Interviewer: The target is a PaaI family thioesterase from a Planctomycetaceae bacterium.

Target sequence: MLHRQVPLLDTLGIEPIEAHKGVARLRMTVDERHLRTLGMLHGGVTATLLDTALGYAVTSLAAEGFHAVTAQLNVNFTRPVSRGEVLEATGLVLHSGSQTAVASGEVRNADGKLIATATGTFLYLRLS

Starting minibinder: SDDPFEATPENLEILRQQVESAKENGVAGDFEALAEARKAEKKENGPLSDYKQAQLEIIEEVLNS

A model of the two together, with the target as the first chain:
Amino acid sequence: MLHRQVPLLDTLGIEPIEAHKGVARLRMTVDERHLRTLGMLHGGVTATLLDTALGYAVTSLAAEGFHAVTAQLNVNFTRPVSRGEVLEATGLVLHSGSQTAVASGEVRNADGKLIATATGTFLYLRLS
Amino acid sequence: SDDPFEATPENLEILRQQVESAKENGVAGDFEALAEARKAEKKENGPLSDYKQAQLEIIEEVLNS
């Protein structure tokens, strides 16, 4: 299955920018599909963006045929986000073992303000 | 260690920025826990890999400044 055919990322407009050597960068522009009832970015979307950034960073280190699956994700939401803001997520692997990895990440807006932070634990699983 | 993402300037700069952001926003607890885990690992198993040692040094430098 082609990596660019991940339905949720397409649905949310999450764009992978780069993933290499334990680092990943992703971008997303906030629009109506991302909002909660008060016109602010839904925290679940922010968590999905972070999960993707951390997962791409971990996958950049995975042995051929392996994929990163999330085991834990902890998110701190530090700033509300409005429609039209452009967000960038950066993921960084902190630890990569034979079967598990730990990564951290953050989301910033175009003004460089911190939107959220995360840490996560991932499992390396073979893709069939 | 044989990690391809070891102590590269890019990875260390990203780490530093994330630790600084976490400190500034009062959410550094996971980095504090990582530093404690690295110290315990070093005590129990001897010298850390270059990346793990750099993590410990950066976290302590940022959070104690």

Designer: All structures and binding effects here are computed predictions, not measurements.

Interviewer: What does Q18P+V27T do to the binder?

Designer: It is predicted to weaken binding greatly. Binder Gln18 hydrogen-bonds to target Ser104 and the Thr90 backbone, while binder Val27 rests on target Asn76. The mutant has no reliable placement. Proline may disrupt the first helix, but the two changes cannot be separated.

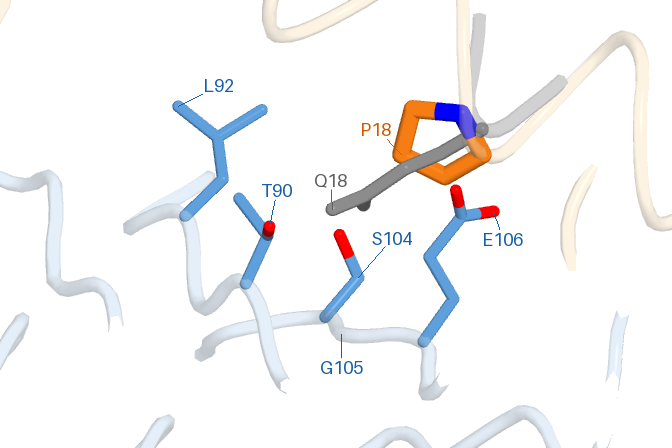
Q18P, overlaid on the earlier pose near target Thr90, Ser104 and Glu106, with the old side chain gray, the new one orange and target residues blue. The close-ups each come from a single predicted structure, whose polar contacts are dashed; a bond that most other predictions lack is treated as absent in the text.

Interviewer: And N25D?

Designer: Predicted affinity decreases sharply. Binder Asn25 lies against target Leu114, and with aspartate the complex becomes uncertain. A negative charge may be costly beside that hydrophobic side chain.

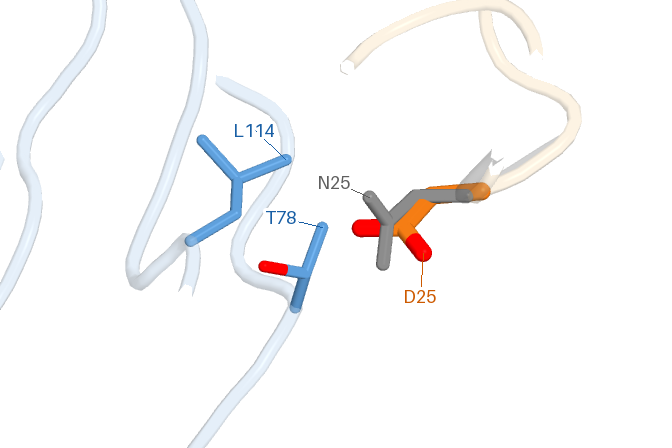
N25D beside target Thr78 and Leu114.

Interviewer: What about Q17S?

Designer: It is computed to be favorable and becomes the baseline. In the binder's first helix, both glutamine and serine only graze target Glu106 and Arg108, so the contacts leave the gain unexplained.

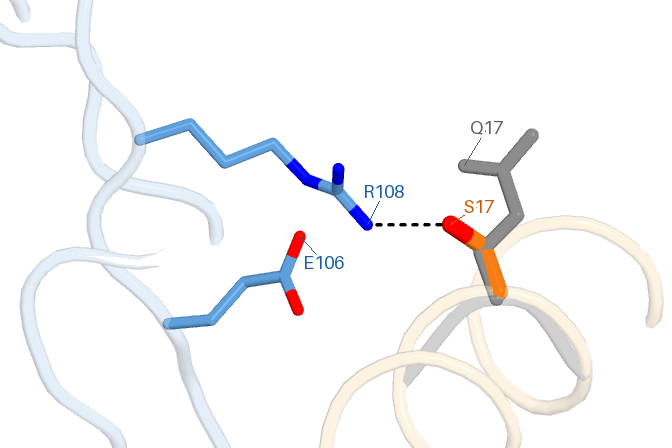
Q17S with target Glu106 and Arg108.

Interviewer: How does N11K fare?

Designer: The predicted effect is negative. Like asparagine, binder Lys11 hydrogen-bonds to the target's Lys21 backbone and touches Leu92, and it also leans on Lys21. However, binder Phe5 trades target Lys21 for Val93, and binder Val27 and Tyr51 lose packing on target Thr78 and Leu94. Those shifts may account for the cost.

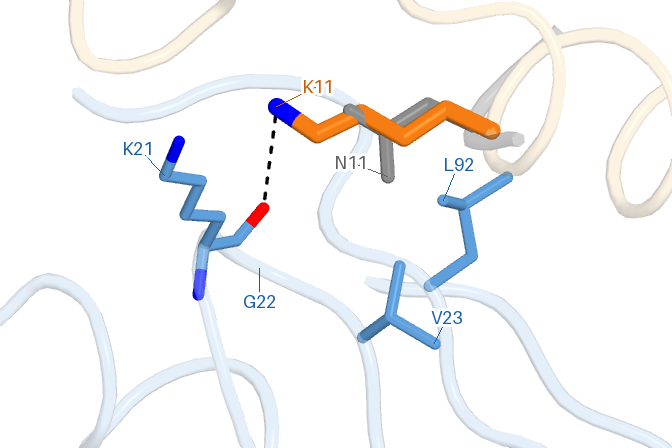
N11K near target Lys21, Val23 and Leu92.

Interviewer: What happens with Q18M?

Designer: This change is predicted to strengthen binding, and it joins Q17S in the baseline. Binder Met18 gives up glutamine's hydrogen bonds and nestles against target Thr90, Leu92, Ser104, Gly105 and Glu106. Binder Asp30 also loses hydrogen bonds to target Asn74 and Thr119. I infer that flexible, nonpolar packing across these strands outweighs the lost polar contacts.

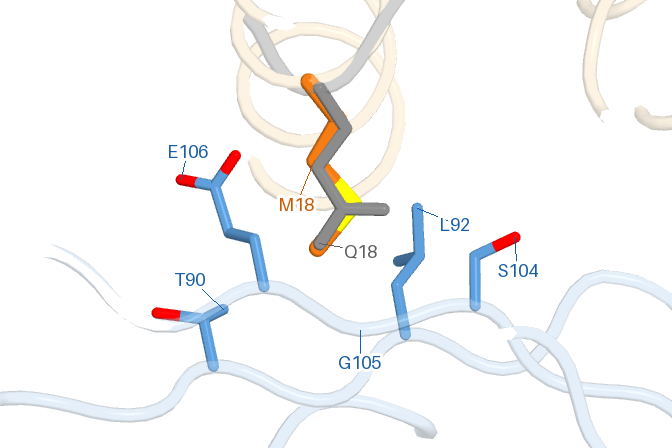
Q18M among target Thr90, Leu92, Ser104, Gly105 and Glu106.

Interviewer: And F5V+N11K?

Designer: Predicted affinity increases, so both changes carry forward. In the binder's opening loop, Val5 keeps phenylalanine's contact with target Leu61 and swaps Lys21 for Ser96. Binder Lys11 retains the backbone bond to target Lys21 and the Leu92 contact. Binder Asp2 now reaches target Gly97, and binder Glu10 bonds to target His20.

The smaller valine might make room for lysine, which was unfavorable alone. But Met18 has arrived since then, and F5V never appears by itself, so neither change gets sole credit.

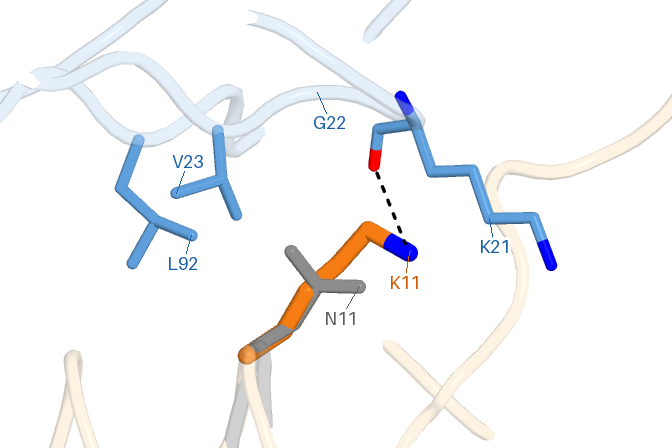
N11K in the double mutant, with target Lys21, Val23 and Leu92.

Interviewer: What does Q55E do?

Designer: It is computed to be strongly unfavorable. Gln55, in the binder's third helix, touches target Leu94 and hydrogen-bonds to its backbone. Glutamate keeps only the packing, and the binder's new contacts with target Gly97 and His20 disappear. The neutral amide probably matters here, since it can donate a hydrogen bond and a charged carboxylate cannot.

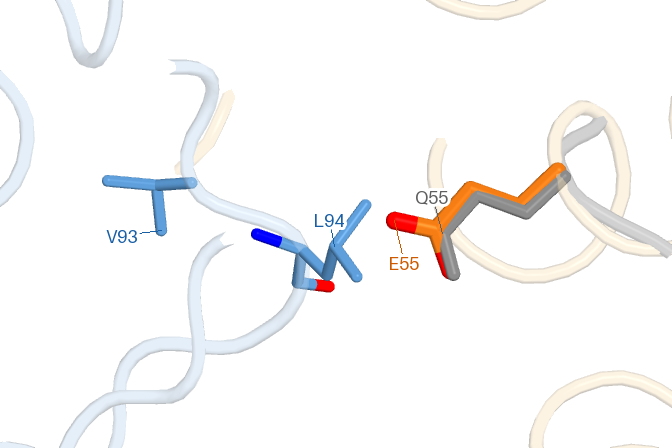
Q55E beside target Val93 and Leu94.

Interviewer: How about E10D+Q55K?

Designer: The pair is predicted to weaken binding severely, leaving no dependable pose. Binder Glu10 bonds to target His20, despite sitting near the like charge of target Glu18, and the shorter aspartate may not reach. Lysine replaces the binder amide that holds the target's Leu94 backbone. Either change could be responsible.

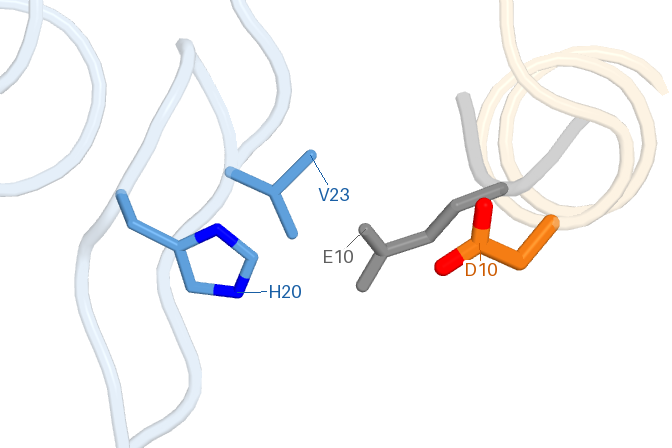
E10D near target His20 and Val23.

Interviewer: And D2Y+V27Q?

Designer: Predicted affinity decreases. Binder Asp2 touches target Gly97 and bonds to the Ser98 backbone, whereas tyrosine finds no lasting partner. Binder Val27 spans target Asn76 and Thr78, but glutamine keeps only Asn76. Binder Ser17 also loses the hydrogen bonds it makes to target Arg108 in the current baseline. Both loop positions give up contacts, so the cause stays open.

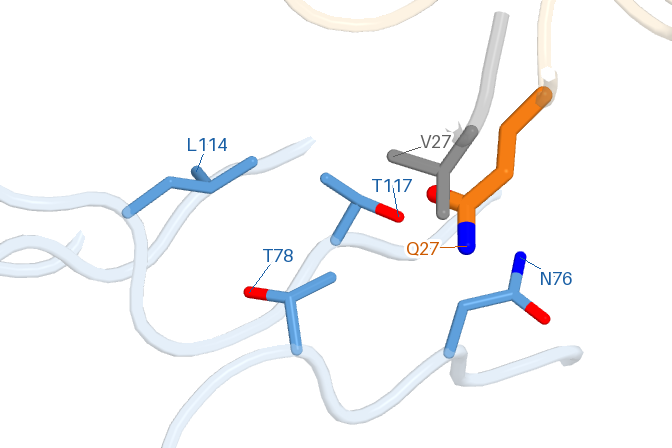
V27Q with target Asn76, Thr78, Leu114 and Thr117.

Interviewer: What comes of S17Y+V27N?

Designer: The predicted effect is strongly negative. Binder Tyr17 lies against target Arg108 and still bonds to it, though serine's backbone bond is gone. Binder Asn27 merely brushes target Asn76 and Thr117 in place of valine's packing, and binder Asn25 leaves target Leu114. A polar residue may seat this loop poorly, but the bulky tyrosine could contribute too.

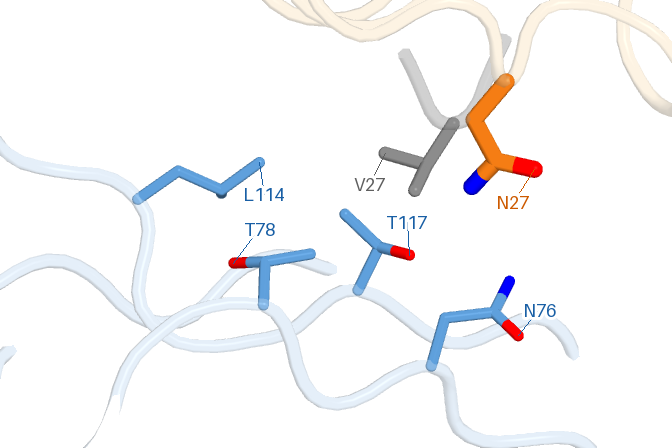
V27N with target Asn76, Thr78, Leu114 and Thr117.

Interviewer: And R38H?

Designer: Predicted affinity stays about level, so arginine remains. Arg38, in the binder's second helix, bonds to the target's Leu94 backbone, while histidine makes no stable contact. That bond seems dispensable, unlike the one from binder Gln55 to the same residue.

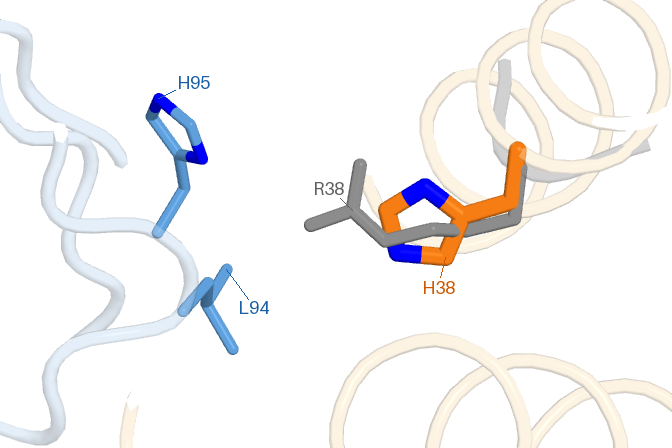
R38H near target Leu94 and His95.

Interviewer: What about I14F?

Designer: It is computed to be highly unfavorable. Binder Ile14 sits against target Val23 and Leu92. Phenylalanine keeps Val23 but exchanges Leu92 for Thr90. Both side chains are hydrophobic, so shape is the likely issue, with the rigid ring fitting less well than branched isoleucine.

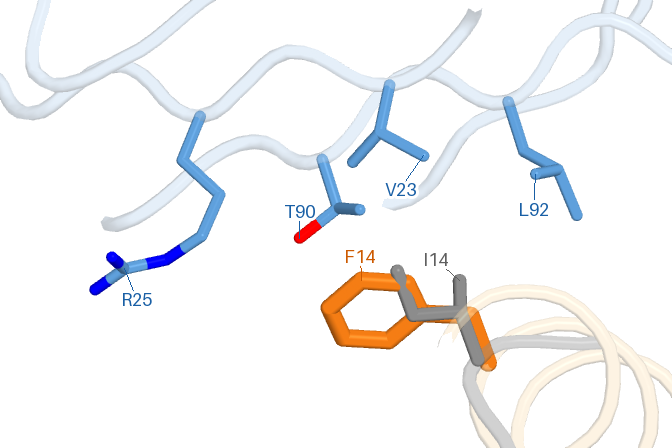
I14F among target Val23, Arg25, Thr90 and Leu92.

Interviewer: How does D3Y do?

Designer: The predicted effect is neutral, and the baseline stands. At this binder loop position, aspartate and tyrosine alike only skim target Ser96.

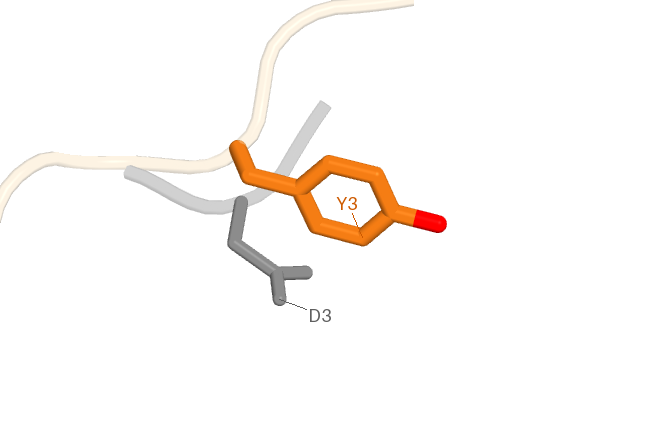
D3Y, with no target residue near enough to draw.

Interviewer: And D3T?

Designer: Predicted binding is again essentially unchanged, so binder Asp3 stays. Threonine hardly meets target Ser96 either. This position appears too peripheral for size or charge to matter much.

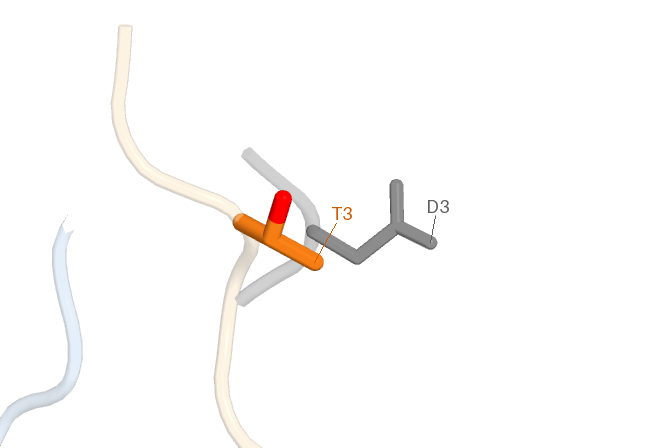
D3T, with no target residue within drawing range.

Interviewer: What does L15S+Y51G do?

Designer: Predicted affinity decreases steeply. Binder Leu15 covers target Leu92, while binder Tyr51 rests on target Leu94 and bonds to the Val93 backbone. With serine and glycine, no convincing pose emerges. Stripping both large side chains probably exposes this hydrophobic strand, and glycine may loosen the third helix, but their shares are unknown.

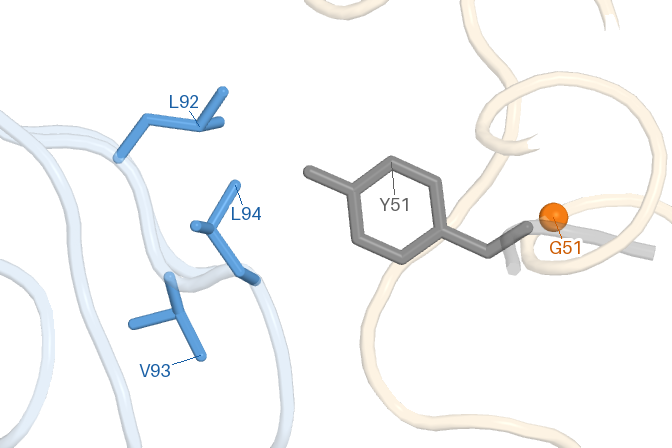
Y51G beside target Leu92, Val93 and Leu94.

Interviewer: And D2E?

Designer: It is computed to be roughly neutral and is not kept. Binder Glu2 loses aspartate's contacts with target Gly97 and Ser98, apparently at little cost. That hints that V27Q contributed to the decline in D2Y+V27Q, although tyrosine may have its own penalty.

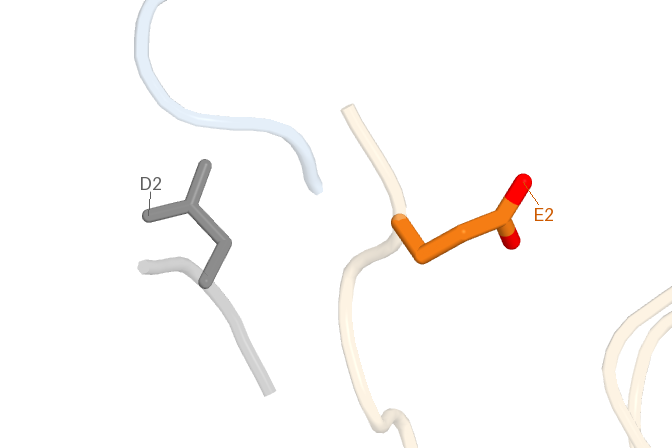
D2E, with the old binder overlaid on the new pose and no target residue close enough to show.

Interviewer: Which design comes out best overall?

Designer: The one carrying F5V+N11K+Q17S+Q18M. It is predicted to bind far better than the start, with a confidently modelled interface.

Its sequence: SDDPVEATPEKLEILRSMVESAKENGVAGDFEALAEARKAEKKENGPLSDYKQAQLEIIEEVLNS

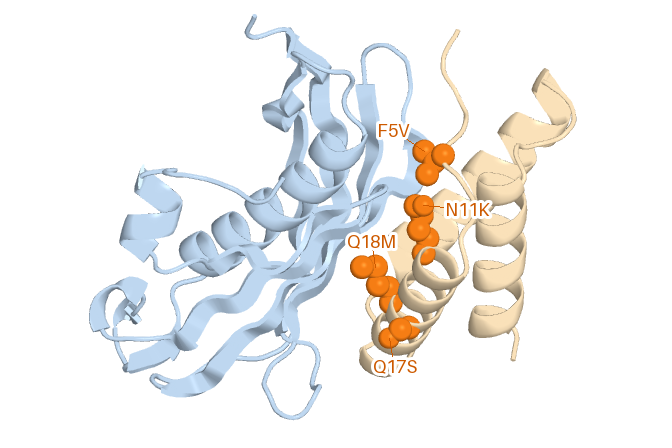
The final complex, with the target pale blue, the binder pale orange and side chains that differ from the start as orange spheres.

Interviewer: What does this target want from a binder?

Designer: The predictions favor well-fitted nonpolar side chains over the target's exposed strands. Binder Ile14, Leu15 and Met18 gather around target Leu92, with isoleucine preferred to phenylalanine at 14 and methionine to glutamine at 18. At target Leu94, they favor the neutral amide of binder Gln55, alongside binder Tyr51, though the evidence for Tyr51 and Leu15 comes only from a joint change.

Toward the edges, they favor binder Asn25 against target Leu114, small Ser17 near target Arg108, and Val5 together with Lys11. Binder Val27 looks worth keeping against target Asn76 and Thr78, although each polar replacement came with another change.

The clearest things to avoid are negative charge at binder positions 25 and 55 and phenylalanine at 14, and proline at 18 is suspect. Binder positions 2, 3 and 38 accept at least some substitutions with little predicted effect.